# Redesigning a minibinder against a bacterial MJ1316 domain protein

The target was a bacterial protein containing an MJ1316 RNA cyclic group end recognition domain; the sequence used may represent just one domain of it.

Target sequence: MQPVQDLLHRIQWDKAFADADFEIGYYDRIEDRIILVPFSALHFRKDDRFAFELYDSSGQIHSVPFHRVREIYRDGKCIWRRVSK

The site spanned helices, strands and loops, mixing charged side chains with aromatic rings. The starting design, a 70-residue minibinder, had no reliably predicted position on the target.

Starting binder sequence: QKRRLINEFDRLMDQLAFLGMSDDRLDIYLDRFKSALSNGDISGMKSTLEILKEAVKEAKAAAAAAAHHQ

The two are predicted to dock like this:
């Protein structure tokens, strides 16, 4: 099984692979569901190698650890999924 | 060095998540490793990795036992 960190890194830096529309599904404990966001909405901080950040409409930062990622879609097709509950 | 330990941490965390470990436990391991990394505590990073390796062995053994159990 490829670690999700490796796949996210590939989307960031592998131009041939990244030439597609990617969506990232992560588990949100407050909403108690998987939330799907476009990869373009993710921000990767230099000082935190273990999470990405999302900004809400008020500009507040929401940090999501990579282990909460559940699904990744490329052009609407699931290319990676964590099967557990 | 540090990079190798970080890559190993990412791999083990993903294995544990795949094997069904709870987000609460994964958060604990993450906090522990991040703290060691930010302090330059190589020994702490390595000890956390050993804990993760044992947790992976236990989770794989539990999964194998469940697959054979009827």
């Amino acid at each position: 099984m490829q670690p999700v960190q490796d796949l996210l890194h590939r989307i960031q830096w592998d131009k041939a692979f990244a030439d597609a529309d990617f969506e990232i599904g992560y588990y949100d404990r407050i909403e108690d569901r998987i939330i799907l966001v476009p990869f373009s909405a993710l921000h990767f901080r230099k000082d935190d190698r273990f999470a990405f950040e999302l900004y809400d409409s008020s500009g507040q930062i929401h940090s999501v650890p990579f282990h909460r990622v559940r699904e990744i879609y490329r052009d609407g097709k699931c290319i990676w999924r964590r099967v557990s509950k | 060095q540090k990079r190798r330990l970080i890559n190993e941490f990412d791999r083990l965390m993903d294995q544990l998540a795949f094997l069904g470990m709870s987000d609460d436990r994964l958060d604990i391991y993450l906090d522990r490793f991040k703290s060691a990394l930010s302090n330059g505590d190589i020994s702490g990073m390595k000890s956390t990795l050993e804990i993760l390796k044992e947790a992976v062995k236990e989770a794989k053994a539990a999964a194998a036992a469940a697959a054979h159990h009827q």

All structures and effects described here came from a structural model and, though plausible, were not verified by experiment. Each mutant was made by replacing residues in the best binder so far, called the parent, and was compared with it.

## 1. Phenylalanine 18 to asparagine

Phe18 sat in the binder's first helix, with no contacts that could be trusted. With asparagine there, the mutant was a far better predicted binder and became the parent.

Asn18 hydrogen bonded to target Arg82 and made a backbone hydrogen bond to target Ser84. A small amide probably suited this polar loop better than a bulky hydrophobic ring.

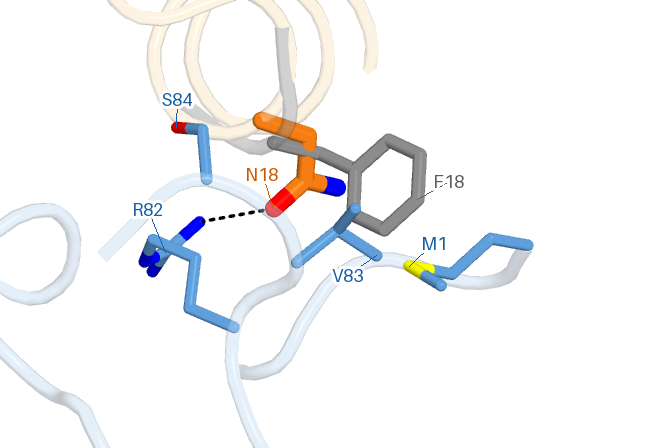
Phenylalanine 18 to asparagine, with the old side chain gray, the new one orange, and target Met1, Arg82, Val83 and Ser84 blue. Throughout, dashed lines are the polar contacts of just the one model drawn; the text goes by what most predictions agree on, which may be fewer bonds.

## 2. Isoleucine 6 to arginine

Ile6, in the binder's first helix, rested against target Arg49 and Phe50. Arginine left predicted binding about the same, and the parent was kept.

Arg6 lay against the same residues but brought a positive charge near target Arg49. Its long carbon stem may have supplied enough packing to make that repulsion tolerable.

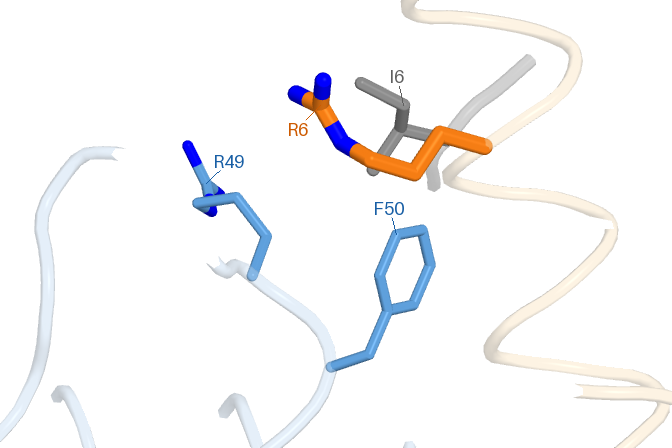
Isoleucine 6 to arginine, beside target Arg49 and Phe50.

## 3. Arginine 3 to glutamate and phenylalanine 9 to valine

In the binder's first helix, Arg3 had no consistent partner, while Phe9 touched target Phe50. The double mutant was expected to be a stronger binder, and both replacements were carried forward.

Glu3 formed a salt bridge with target Arg49, and Val9 still reached Phe50. Binder Met13 and Asp23 gained packing against target His67, while binder Leu30 and Leu37 lost contact with target Pro65 and Phe50, respectively. The charge reversal may have helped, as may a resettling around the smaller valine, but their effects could not be separated.

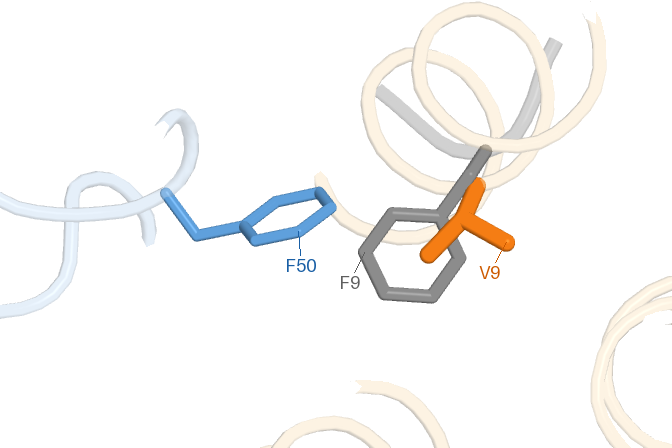
Phenylalanine 9 to valine, beside target Phe50.

## 4. Asparagine 18 to glutamate

The parent's Asn18 hydrogen bonded to target Arg82 and, through the backbone, Ser84. Glutamate gave a poorer predicted binder, so asparagine stayed.

Glu18 packed and formed a salt bridge with target Arg82, bonded to the backbone of target Val83, and kept the Ser84 link. Binder Ala17 also gained a backbone hydrogen bond to target Ser84. These contacts did not explain the decline, although partly burying a charge may have cost more than the new bonds repaid.

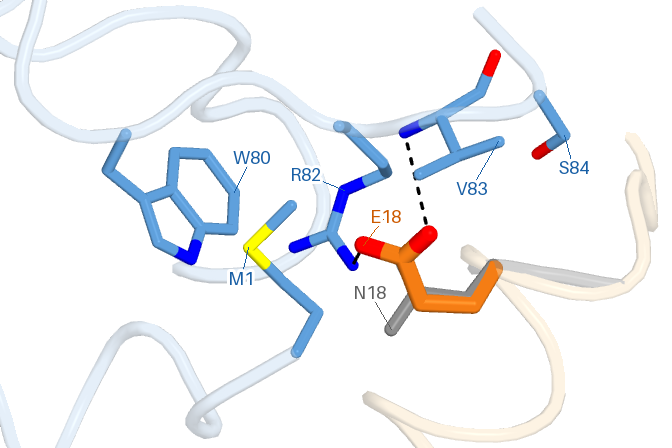
Asparagine 18 to glutamate, near target Arg82, Val83 and Ser84.

## 5. Isoleucine 6 to lysine and alanine 17 to tyrosine

Along the binder's first helix, Ile6 touched target Arg49 and Phe50, and Ala17 touched target Arg82. Together, the replacements produced a far poorer predicted binder and were dropped.

The mutant could not be placed reliably on the target. Since position 6 had tolerated a positive charge earlier, crowding by tyrosine was a reasonable suspicion, but neither replacement was tested alone.

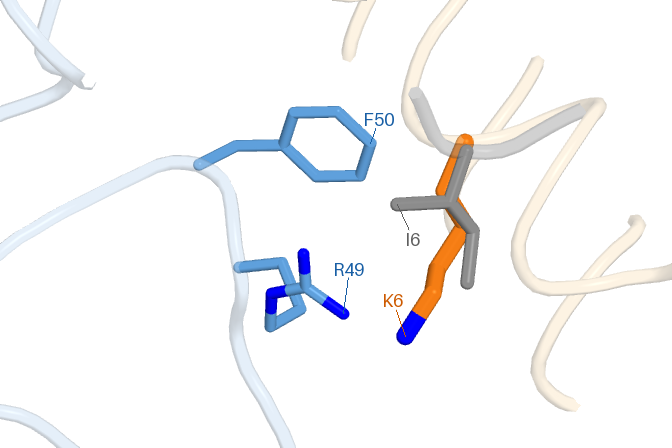
Isoleucine 6 to lysine, with the mutant laid onto the parent's pose beside target Arg49 and Phe50.

## 6. Aspartate 27 to glutamate

Asp27, in the binder's second helix, hydrogen bonded to target His67 and formed a salt bridge with target Arg68. The glutamate mutant was expected to be a weaker binder and was set aside.

Glu27 paired with target Arg29 and Arg68 but lost the His67 bond, and binder Asp23 stopped packing against target Arg68. With charge unchanged, the extra carbon probably carried the acid beyond its most useful position.

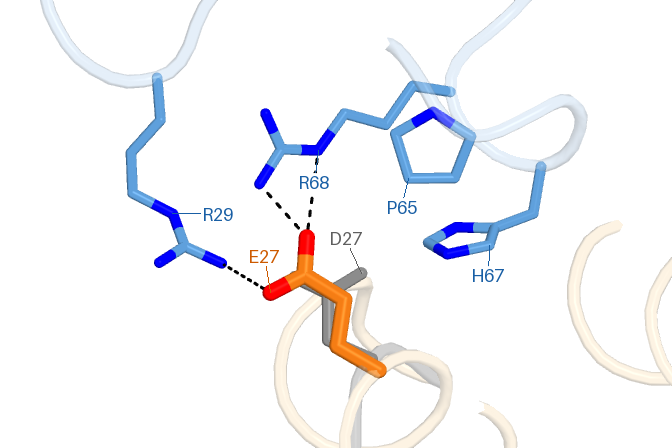
Aspartate 27 to glutamate, among target Arg29, Pro65, His67 and Arg68.

## 7. Alanine 17 to isoleucine and aspartate 23 to glutamate

Binder Ala17 lay against target Arg82. Asp23, in the binder's second helix, packed against target His67 and Arg68 and formed salt bridges with target Arg68, Arg70 and Lys85. Changing both yielded a far poorer predicted binder, leaving the parent in place.

No dependable arrangement of the complex emerged. Both replacements enlarged a side chain already touching the target, so either might have spoiled a close fit.

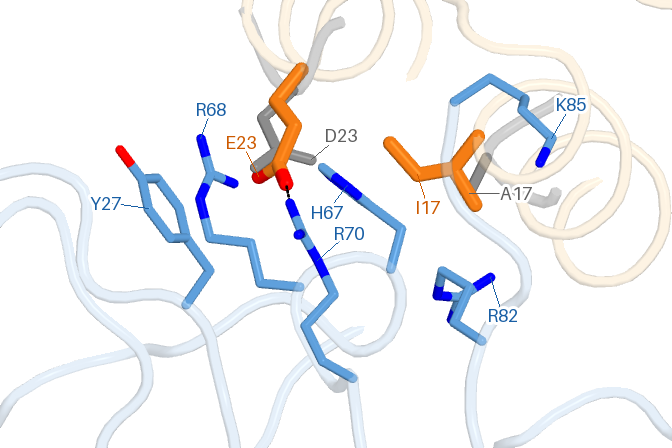
Aspartate 23 to glutamate and alanine 17 to isoleucine, with target His67, Arg68, Arg70, Arg82 and Lys85.

## 8. Aspartate 23 to isoleucine

Binder Asp23, with its salt bridges to target Arg68, Arg70 and Lys85, was next replaced alone. The result was a poorer predicted binder, and aspartate was retained.

Ile23 packed against target Tyr27 and Arg68 but could form no salt bridges. Binder Asn18 and Met21 lost backbone hydrogen bonds to target Ser84 and Lys85, respectively, while binder Ala17 gained such a bond to Ser84. Hydrophobic contact apparently could not substitute for a short acid in this basic cluster.

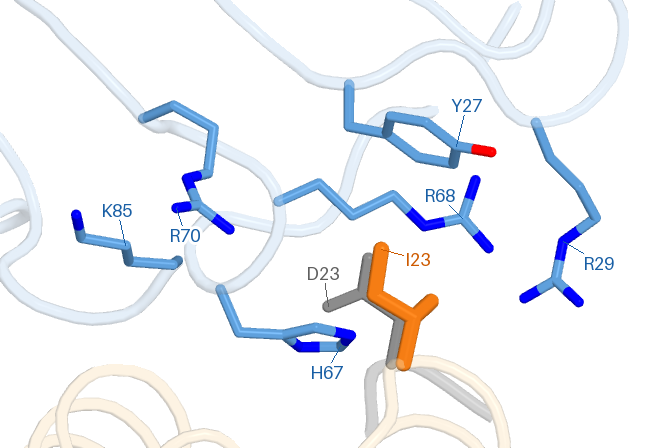
Aspartate 23 to isoleucine, among target Tyr27, His67, Arg68, Arg70 and Lys85.

## 9. Leucine 19 to tyrosine and serine 22 to tryptophan

Leu19, ending the binder's first helix, grazed target Ser84, and Ser22, in the following loop, brushed target Lys85. This mutant was expected to be a much weaker binder and was discarded.

Tyr19 only skimmed target Val83 and Lys85, and Trp22 found no lasting partner. Binder Asn18 and Met21 lost their backbone bonds to the target, and binder Asp23 left target His67. Meanwhile, binder Ala17 reached His67 and binder Asp27 paired with target Arg29. Either large ring, or both, may have displaced the target's C-terminal tail.

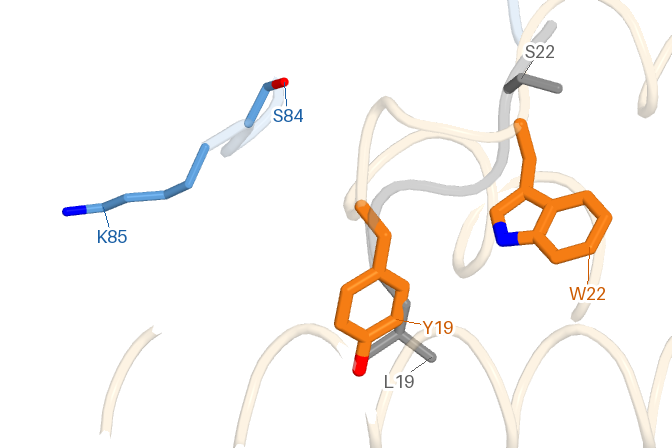
Serine 22 to tryptophan and leucine 19 to tyrosine, near target Ser84 and Lys85.

## 10. Aspartate 14 to glutamate

Asp14, in the binder's first helix, touched target Pro3, hydrogen bonded to the backbone of target Val4 and formed a salt bridge with target Arg82. Glutamate made an about equally good predicted binder, so the parent stood.

Glu14 preserved all these interactions. Unlike position 27, this position seemed to have room for a longer acid.

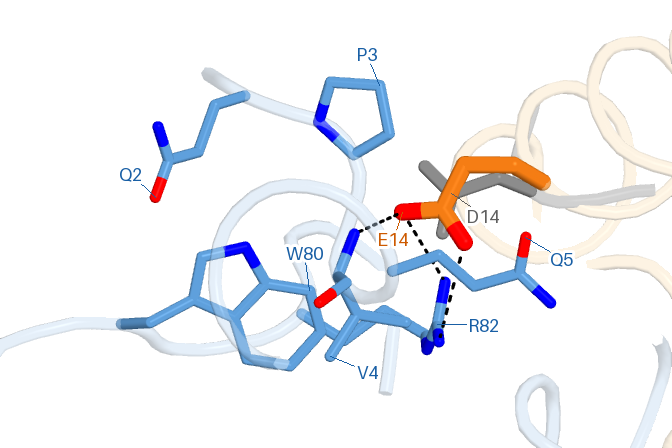
Aspartate 14 to glutamate, near target Pro3, Val4 and Arg82.

## 11. Leucine 30 to tryptophan

Leu30, in the binder's second helix, leaned on target Phe50. With tryptophan, the design was a far poorer predicted binder, and leucine remained.

The mutant's placement was too uncertain to assign contacts. Although tryptophan is also hydrophobic, its broad, rigid ring probably did not fit the space that leucine occupied.

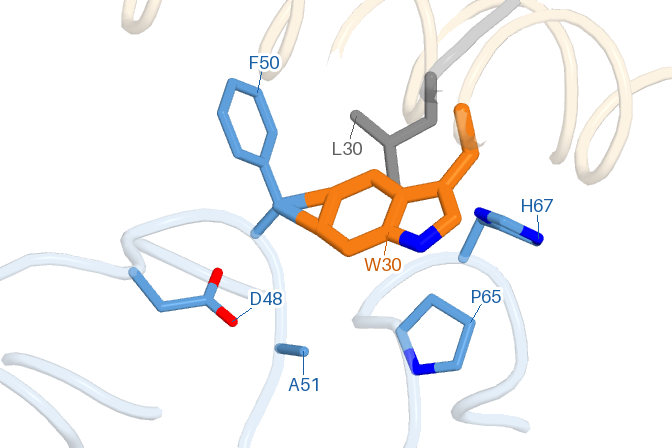
Leucine 30 to tryptophan, with target Asp48, Phe50, Pro65 and His67.

## 12. Glutamate 3 to aspartate

The parent's Glu3 formed a salt bridge with target Arg49. Shortening it to aspartate gave neither a better nor a poorer predicted binder, and glutamate was kept.

Asp3 made the same salt bridge. The flexible arginine could presumably reach either acid near the start of the helix.

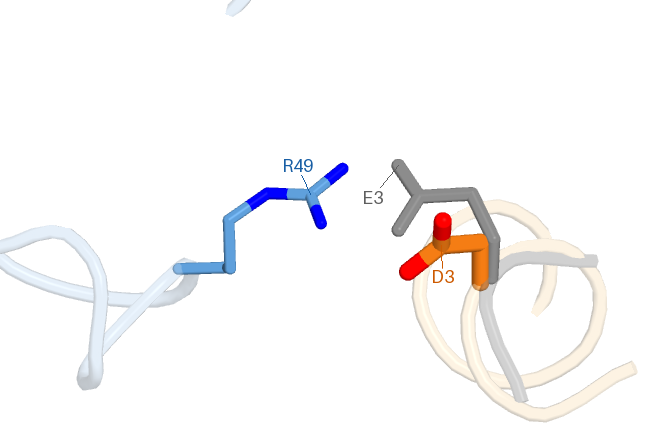
Glutamate 3 to aspartate, beside target Arg49.

## 13. Aspartate 10 to leucine

Asp10, midway along the binder's first helix, hydrogen bonded to target Gln5 and packed against target Gln5 and Phe50. Leucine made a better predicted binder, which became the parent.

Leu10 kept that packing, made a backbone hydrogen bond to Gln5 and also reached target Phe66. Binder Leu30 regained contact with target Pro65. A hydrophobic side chain likely suited these aromatic neighbors better than an acid, which must shed water to fit among them.

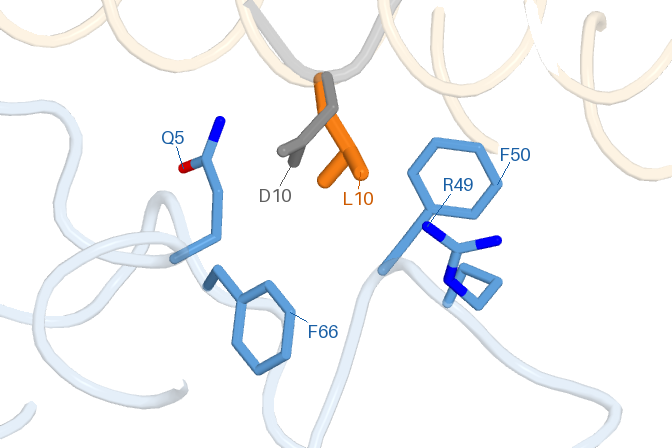
Aspartate 10 to leucine, among target Gln5, Arg49, Phe50 and Phe66.

## 14. Leucine 26 to phenylalanine

Leu26, in the binder's second helix, sat against target His67. A much weaker binder was expected with phenylalanine, and the replacement was not adopted.

Phe26 still touched His67, but binder Met13 and Asp23 no longer did, and binder Met21 lost its backbone bond to target Lys85. Binder Ala17 gained contacts with target His67 and Ser84, as did binder Asp23 with target Arg29. The larger ring seemed to keep its own contact by pushing its neighbors out of position.

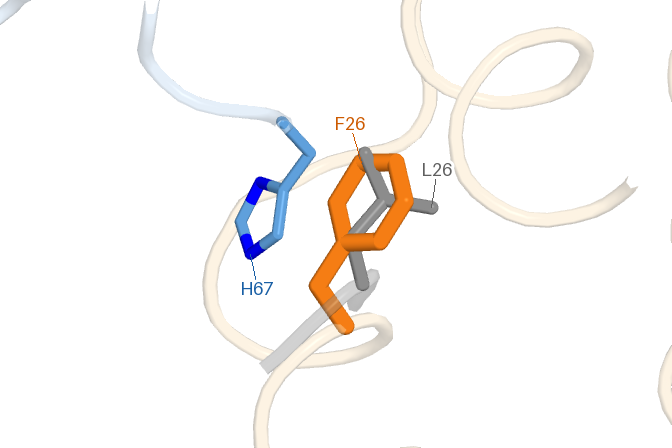
Leucine 26 to phenylalanine, beside target His67.

## 15. Aspartate 31 to glutamate and serine 38 to alanine

Neither Asp31 nor Ser38, both in the binder's second helix, consistently touched the target. Predicted binding was essentially unchanged in the double mutant, so the parent continued.

Glu31 and Ala38 also stayed clear of the target, which probably explained the tolerance. A salt bridge between binder Asp24 and target Arg29 disappeared without evident cost.

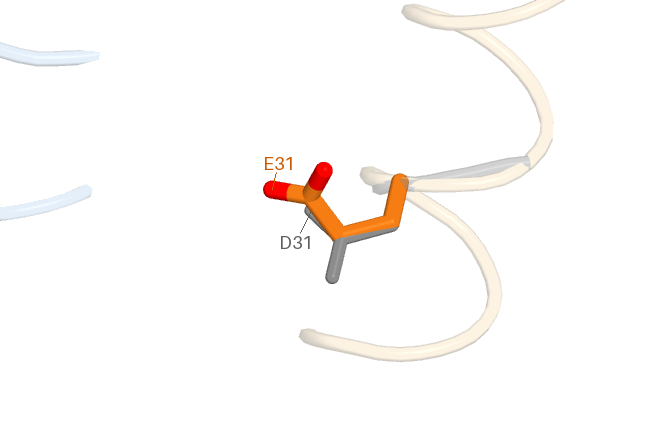
Aspartate 31 to glutamate, with no target residue close enough to be drawn.

## 16. Glycine 20 to tyrosine

Gly20, in the loop after the binder's first helix, made only glancing contact with target Ser84 and Lys85. The tyrosine mutant was a poorer predicted binder and was not kept.

Tyr20 merely brushed Ser84, so the contacts explained little. Glycine can adopt backbone angles that strain other residues, and the turn may have needed that freedom.

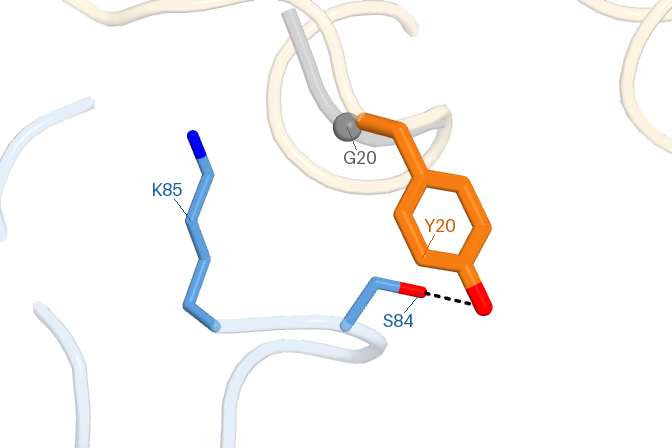
Glycine 20 to tyrosine, near target Ser84 and Lys85.

## 17. Aspartate 14 to asparagine

Binder Asp14 contacted target Pro3 and the Val4 backbone while forming a salt bridge with target Arg82. With asparagine, the mutant was expected to be a far weaker binder, and aspartate stayed.

Asn14 kept the Pro3 and Val4 contacts, but the salt bridge became a hydrogen bond. Because the longer glutamate had been tolerated and this similarly sized amide was not, negative charge appeared to be what mattered.

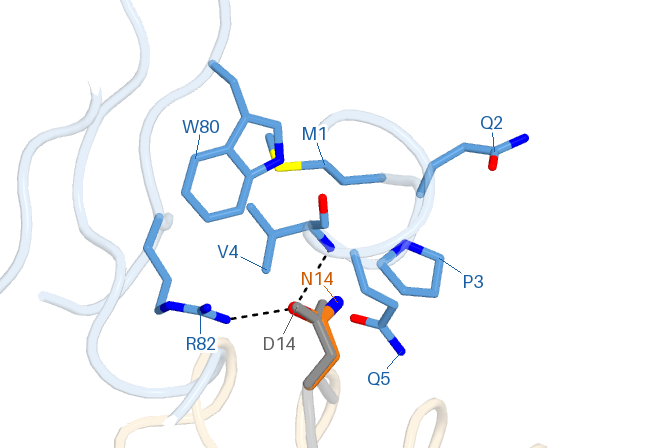
Aspartate 14 to asparagine, near target Pro3, Val4 and Arg82.

## The final design

The best design was mutant 13, a far better predicted binder than the start, with a confidently modelled interface. It carried arginine 3 to glutamate, phenylalanine 9 to valine, aspartate 10 to leucine and phenylalanine 18 to asparagine.

Final binder sequence: QKERLINEVLRLMDQLANLGMSDDRLDIYLDRFKSALSNGDISGMKSTLEILKEAVKEAKAAAAAAAHHQ

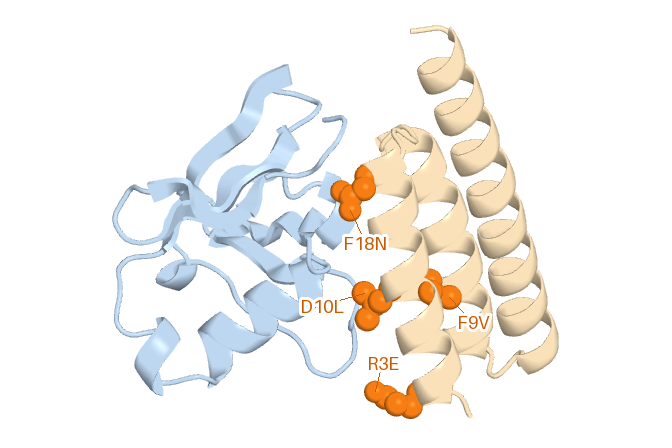
The final complex, with the target pale blue, the binder pale orange and side chains that differ from the start as orange spheres.

## What this target wanted from a binder

The predictions favored a hydrophobic center of moderately sized side chains. Binder Ile6, Val9, Leu10 and Leu30 joined Phe33 around target Phe50, while binder Met13 and Leu26 met target His67.

Around that center, they favored acids facing the target's basic residues: either acid at binder position 14 for Arg82, either at position 3 for Arg49, aspartate at 23 for Arg70 and Lys85, and aspartate at 27 for His67 and Arg68. At binder position 18, neutral asparagine suited the target's tail better than phenylalanine or glutamate.

The predictions argued against removing the charge at binder positions 14 or 23, lengthening the acid at 27, or placing aromatic rings at 20, 26 or 30. Larger residues at 17, 19 and 22 also warranted caution, though they were tried only in double mutants.